Nanobody variants against a 14 kDa transcription factor from Bacillota

Target sequence, possibly one domain of the protein: MKAGTITVPDTKRERCVILGEYIIDNEATVRSTAKVYGISKSTVHQDVTVRLAKVDPHLAGKVKEVLQKNKDERHIRGGLATKLKYQNGSK

Starting nanobody, numbered sequentially rather than by an antibody scheme: QLQLVESGGGLVQAGGSMRLSCAASRNFKPVEWGWHRQAPGKQRELVAKIVLDKIDYADSVKGRFTISRDNTKNTVYLQMNSLKVEDTAVYYCAAEDIRTDDEYWGQGTQVTVSS

Predicted starting complex, target first:
């Protein structure tokens, strides 16, 4: 089972790597990852920020970049929508 | 900007069947698809949802309704069987993006079940 059907890992070490790789592969948020794996957002967040940084700092860095990109993309989209509204002179 | 468009609603006799469809206006990667409904004077309620391979139904529709999806067509469906007058409502599809958590809603389609 992969990506949303992963069996429970033997250790939390294995879980944090699996979650980190899933986030990178799918450009997923913490929230959407939590939905897929059926675990809490706080568990996912701690795994991929705190635990993964101790287990595999390089992978943790990649996850951090994905999560930041996701935040930036939402902000850019919101700003663009407002700008287009003013440019068109509509309500 | 992504839009969800429902189709397939209308008038149906009690005991009958109806299939709703909801298509996204462009490609996206959904983590969740859902169907909700709102009957006159009532709160909007979840009817069915899919998260990856996990499907959940409201108790009131279990065994009668089936949610399904075709990700290659960016479309979700609701097959409604053994319809009851109580199923009369405006049905809304919803989806959530895996990358942004953005939530999208359709404009709704009326389903009316007559006795």
């Amino acid at each position: 089972m992969k990506a949303g059907t992963i069996t429970v890992p033997d250790t939390k070490r294995e879980r944090c790597v699996i979650l980190g790789e899933y986030i990178i592969d799918n450009e997923a948020t913490v929230r959407s990852t939590a939905k897929v794996y059926g675990i809490s957002k706080s568990t996912v967040h701690q795994d991929v920020t705190v635990r993964l940084a101790k287990v595999d700092p390089h992978l943790a860095g990649k996850v951090k970049e994905v999560l930041q990109k996701n935040k930036d993309e939402r902000h850019i989209r919101g700003g663009l929508a407002t700008k287009l509204k003013y440019q068109n002179g509509s309500k | 900007q992504l839009q969800l468009v429902e189709s397939g609603g209308g008038l149906v006799q009690a005991g009958g069947s109806m299939r709703l469809s909801c298509a996204a206006s462009r490609n996206f990667k959904p983590v969740e698809w859902g169907w909700h409904r709102q009957a006159p004077g009532k709160q909007r309620e979840l009817v069915a949802k899919i998260v990856l391979d996990k499907i959940d139904y409201a108790d009131s529709v279990k065994g009668r309704f089936t949610i399904s999806r075709d990700n290659t067509k960016n479309t979700v469906y609701l097959q409604m069987n053994s319809l009851k007058v109580e199923d009369t409502a405006v049905y809304y599809c919803a989806a959530e993006d895996i990358r942004t958590d953005d939530e999208y809603w359709g404009q709704g389609t009326q389903v009316t079940v007559s006795s």

All structures and binding effects described here are computed predictions, not experimental measurements.

(1) E96N changes binder Glu96 in CDR3, which forms salt bridges with target Arg31 and Lys35. The modelled interface deteriorates relative to the starting design, which remains the reference (the best design so far, on which each candidate is built). Asn96 makes only a hydrogen bond to Lys35. A short polar amide may fit poorly here, although the lost charge is not necessarily the cause.

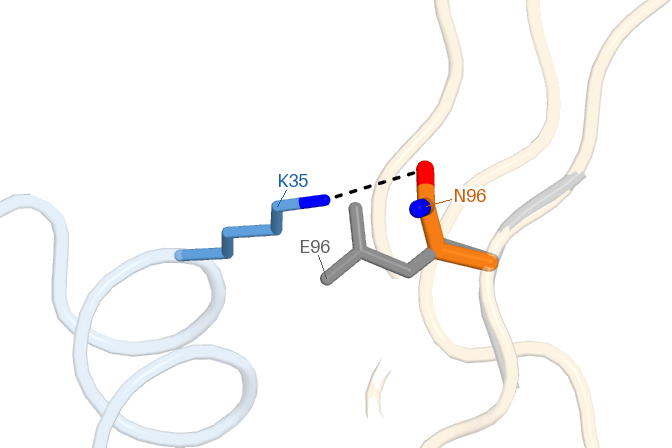
E96N near target Lys35, with the old binder overlaid on the new pose, the old side chain gray, the new one orange and the target blue. Here and below, any dashes link polar atoms that lie close in one sampled model; the text goes by what most predictions agree on, which may be fewer bonds.

(2) I98A shortens binder Ile98 in CDR3, which rests against target Ala28 and hydrogen-bonds through its backbone to Ser32 and the Thr29 backbone. The mutation is expected to hurt and is dropped. Ala98 keeps the hydrogen bonds but loses the Ala28 contact. That nonpolar packing probably matters, since gains elsewhere, including a salt bridge from binder Asp101 to target Arg31, do not compensate.

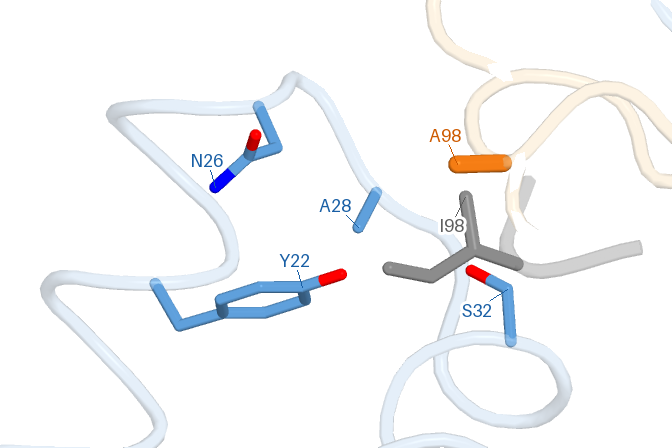
I98A with target Tyr22, Asn26, Ala28 and Ser32.

(3) I98L and R99E alter both that isoleucine and binder Arg99, which forms salt bridges with target Glu27 and Glu73. The modelled interface deteriorates sharply, and the reference stands. The binder cannot be placed reliably. Glutamate may be repelled by the acidic pair, and leucine's different branching may fit badly, but the two effects cannot be separated.

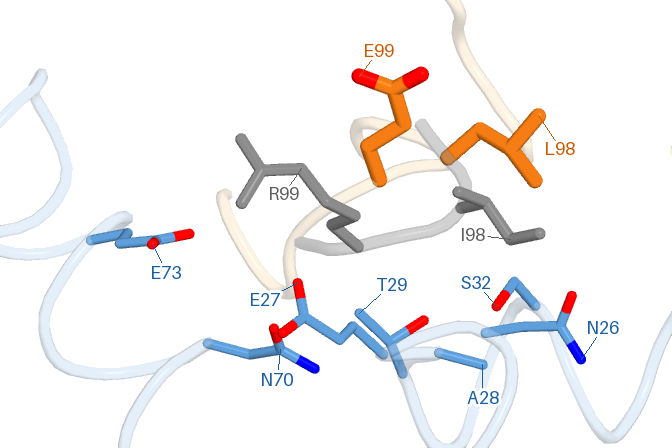
I98L and R99E with target residues including Glu27, Ala28 and Glu73.

(4) V31E puts a charge in place of binder Val31, a CDR1 residue lying against target Ser32. This is expected to hurt greatly and is not kept. No dependable binding geometry emerges; plausibly, a longer, charged side chain cannot settle where the compact valine sits.

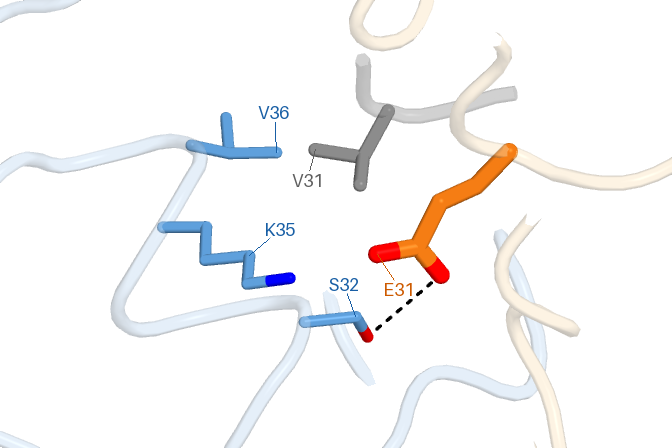
V31E with target Ser32, Lys35 and Val36.

(5) T100S removes a methyl group from binder Thr100 in CDR3, which leans on target Arg74. The modelled interface deteriorates, so threonine stays. Ser100 only grazes target Thr29 and Arg77, suggesting that threonine's branched shape supports the packing against Arg74.

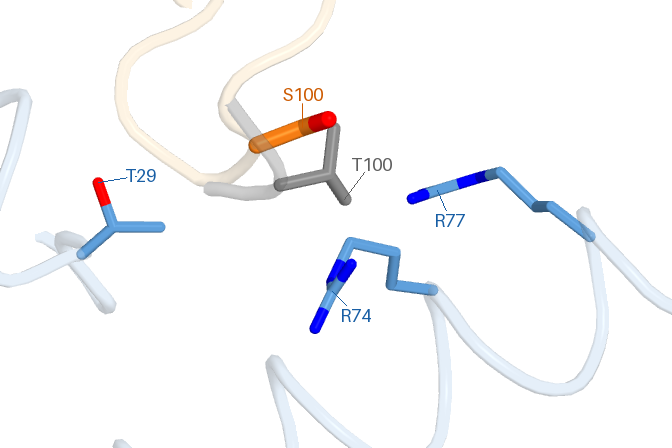
T100S with target Thr29, Arg74 and Arg77.

(6) V31M replaces binder Val31, next to target Ser32, with a flexible nonpolar residue. A large deterioration of the modelled interface follows, and valine is retained. The binder's placement is uncertain. Because methionine and glutamate fare alike, size or shape is a likelier constraint than charge alone.

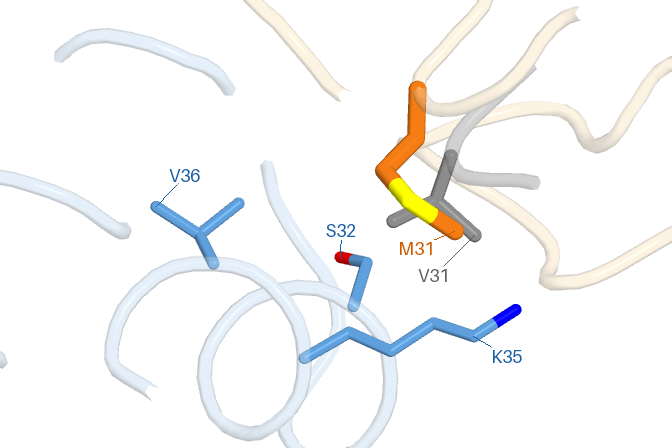
V31M with target Ser32, Lys35 and Val36.

(7) I98Y introduces an aromatic ring where binder Ile98 meets target Ala28. It is expected to hurt severely and is discarded. The prediction settles on no reliable pose. Taken with the alanine result, this suggests a site that needs some nonpolar bulk but cannot accommodate tyrosine.

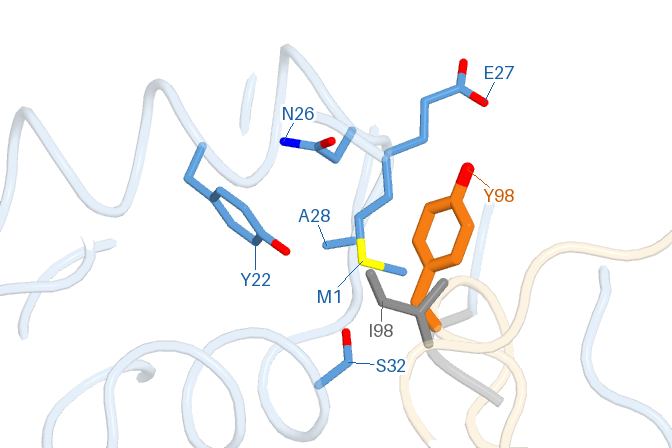
I98Y with target residues including Tyr22, Ala28 and Ser32.

(8) Y104I changes binder Tyr104, a CDR3 residue without a persistent target contact. The modelled interface is essentially unchanged in quality, and the reference stays. Ile104 also lacks a stable partner, which probably explains the indifference. Elsewhere, binder Val31 picks up target Lys35 and binder Leu52 picks up target Ile6, without evident benefit.

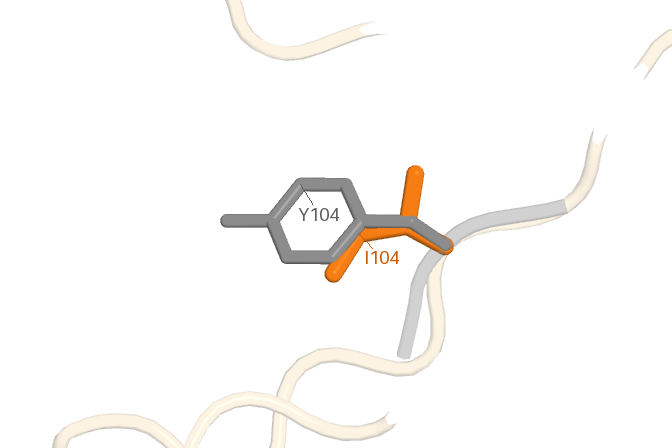
Y104I with the old binder overlaid on the new pose and no target residue near enough to draw.

(9) T100Y enlarges binder Thr100 at its contact with target Arg74. The modelled interface deteriorates, and the candidate is set aside. Tyr100 hydrogen-bonds to target Glu73 and lies against Arg77, while the pose shifts and binder Glu103 gains a salt bridge with target Arg31. Both tyrosine and serine give up the Arg74 packing, which may be worth more than these replacements.

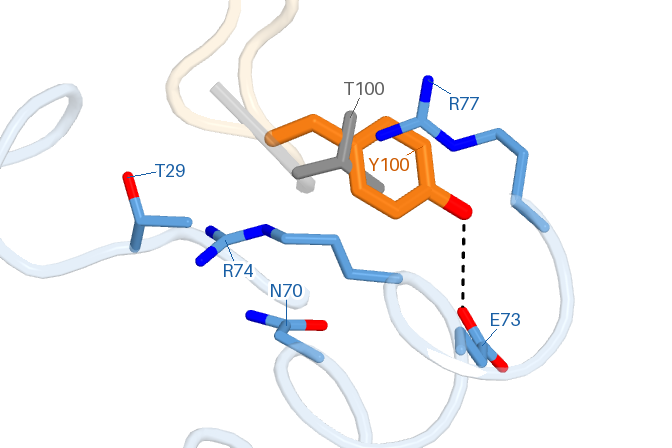
T100Y with target residues including Glu73, Arg74 and Arg77.

(10) K54R and D102Q change two lightly engaged binder residues: Lys54 in CDR2 brushes target Val36, and Asp102 in CDR3 brushes target Arg74 and Arg77. The modelled interface improves, and this candidate becomes the reference. Arg54 hydrogen-bonds to the backbone of target Lys35 and Val36, whereas Gln102 only skims Arg77. Binder Leu52 and Ile98 also gain packing against target Ile6 and Tyr22, respectively. Arginine's guanidinium group suits the free carbonyls at a helix end and may explain the gain, but neither mutation is tested alone.

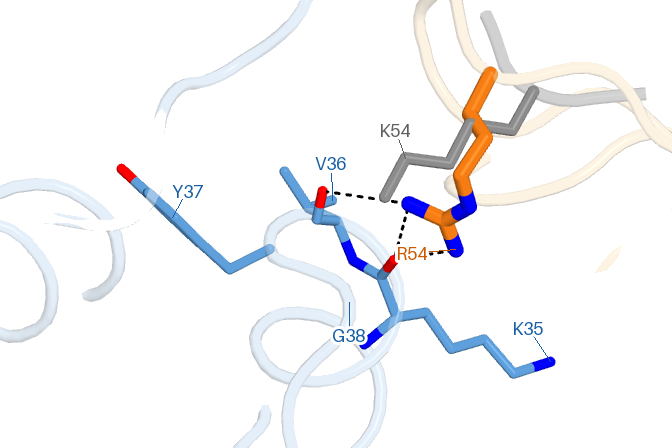
K54R with target Lys35, Val36, Tyr37 and Gly38.

(11) K29L and V31I both fall in CDR1, where binder Lys29 lies against and hydrogen-bonds to target Asn26, and binder Val31 touches target Ser32. Together they are expected to hurt greatly, and neither is kept. No trustworthy pose results. Leucine's side chain cannot donate a hydrogen bond, and isoleucine again enlarges position 31; either could be responsible.

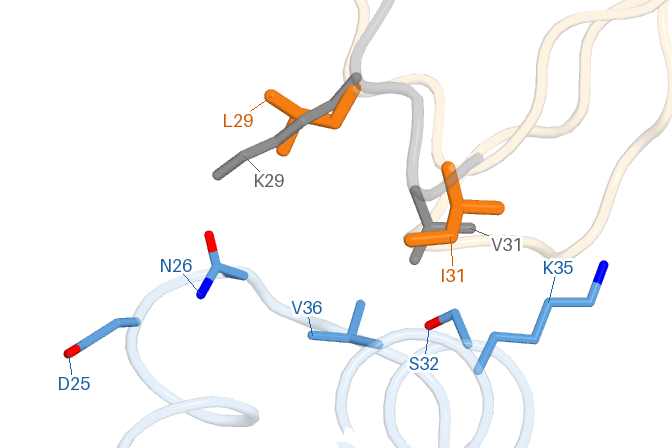
K29L and V31I with target residues including Asn26 and Ser32.

(12) E96D and R99N shorten binder Glu96, paired with target Arg31 and Lys35, and binder Arg99, which here rests on target Glu27 and pairs with Glu73. The modelled interface deteriorates markedly, leaving the reference in place. Asp96 keeps its salt bridges, and Asn99 still touches Glu27 but loses Glu73. The pose shifts, costing binder Lys29 its hydrogen bond and binder Ile98 its packing against target Tyr22 and Ser32. Losing arginine's reach and charge is a plausible cause, though E96D may contribute.

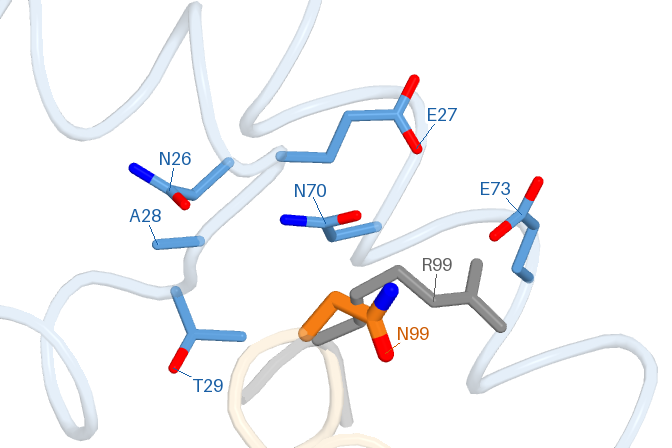
R99N with target residues including Glu27 and Glu73.

(13) K29R exchanges binder Lys29, the partner of target Asn26, for another basic residue. It is expected neither to help nor to hurt, so lysine stays. Arg29 preserves the contacts and adds a hydrogen bond to the Asn26 backbone. Either long hydrogen-bond donor appears sufficient.

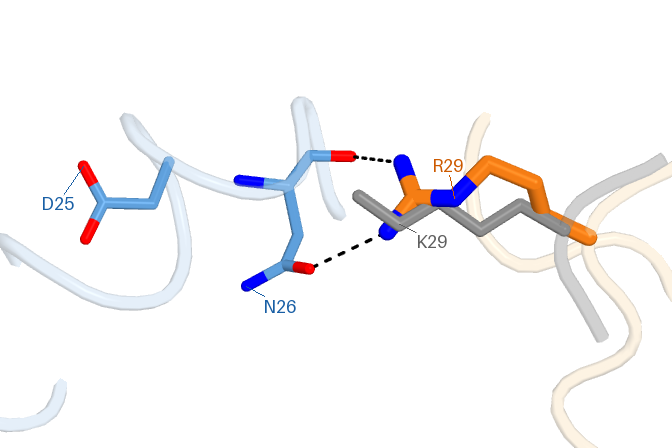
K29R with target Asp25 and Asn26.

(14) E96I substitutes a branched nonpolar residue for binder Glu96, the salt-bridge partner of target Arg31 and Lys35. The modelled interface improves, and the mutation joins the reference. Ile96 makes only glancing contact with Lys35, while binder Asp101 gains a hydrogen bond to target Ser32. The salt bridges thus appear dispensable. Isoleucine may support the CDR3 conformation better than asparagine, but the contacts do not fully explain the result.

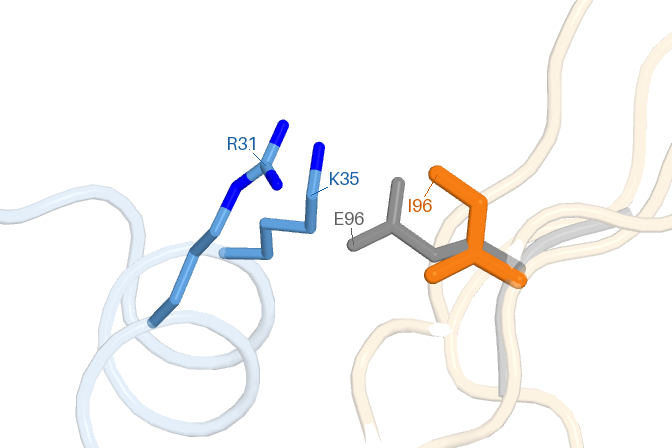
E96I with target Arg31 and Lys35.

(15) D53N and R54V alter CDR2, where binder Asp53 touches target Gly4 and hydrogen-bonds to Thr5, and binder Arg54 engages the target backbone at Lys35 and Val36. The pair is expected to hurt substantially and is not adopted. In a shifted pose, Asn53 has no lasting contact and Val54 lies against Gly4 and Thr5. Binder Ile98 also loses target Tyr22. Losing the CDR2 hydrogen bonds probably unseats the binder, though each mutation's share is unknown.

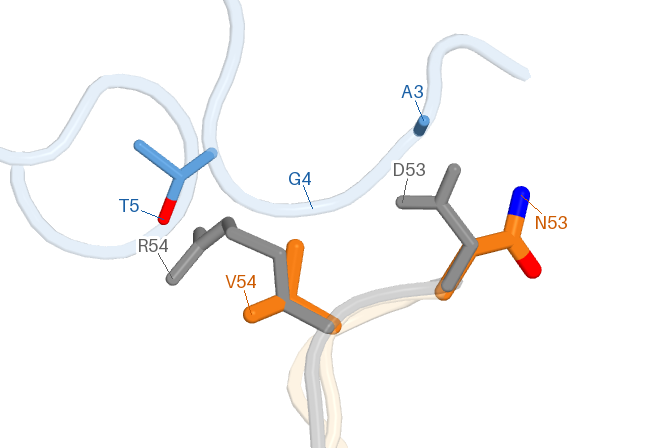
D53N and R54V near target Ala3, Gly4 and Thr5, with the old binder overlaid on the new pose.

(16) L52G removes the side chain of binder Leu52 in CDR2, which sits against target Ile6. The modelled interface improves, making this the reference. Gly52 scarcely reaches target Val36, and binder Val31 loses its contact with target Lys35. The contacts do not explain the gain; glycine may let the loop adopt a less strained conformation.

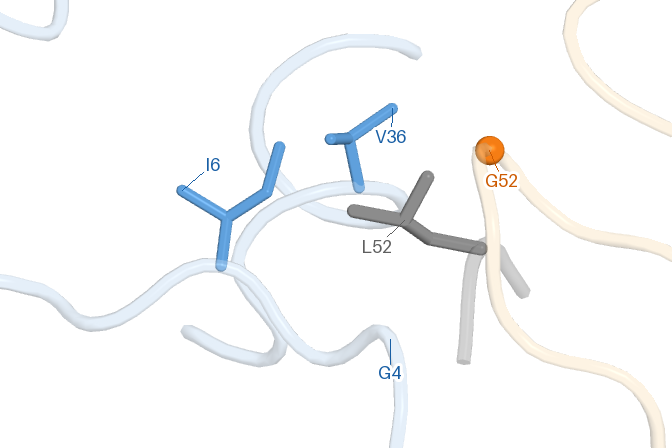
L52G with target Gly4, Ile6 and Val36.

Candidate 16 is the best design overall, carrying L52G, K54R, E96I and D102Q. Its interface is confidently modelled and predicted to be far better than that of the starting design.

Final sequence: QLQLVESGGGLVQAGGSMRLSCAASRNFKPVEWGWHRQAPGKQRELVAKIVGDRIDYADSVKGRFTISRDNTKNTVYLQMNSLKVEDTAVYYCAAIDIRTDQEYWGQGTQVTVSS

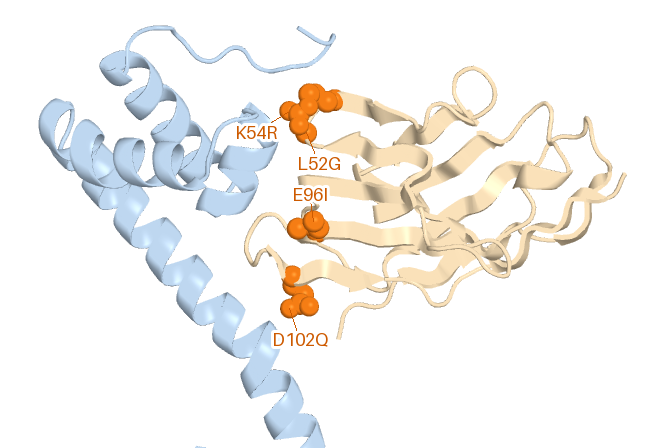
The final complex, with the target pale blue, the binder pale orange and side chains that differ from the start as orange spheres.

The predictions favor a binder whose CDR3 carries the interface. Binder position 98 suits isoleucine, which fits against target Tyr22, Ala28 and Ser32 while its backbone pairs with Thr29. Binder Arg99 supplies a long cation for target Glu27 and Glu73, binder Thr100 a compact branched surface for target Arg74, and binder Asp101, never varied, a carboxylate for target Thr29, Ser32 and Arg74.

Around this core, the favored binder has a small valine at 31, lysine or arginine at 29 for target Asn26, and the unvaried Glu32 paired with target Lys35. Arginine at 54, favored together with glutamine at 102, reaches the target backbone. Isoleucine at 96 and glycine at 52 are expected to help despite little direct contact. The predictions argue against lengthening binder position 31, shrinking 98 or 100 or placing tyrosine at either, and using asparagine at 96. On the evidence of paired mutations only, they also disfavor removing the positive charge at 99 or the hydrogen bonds made by 53 and 54.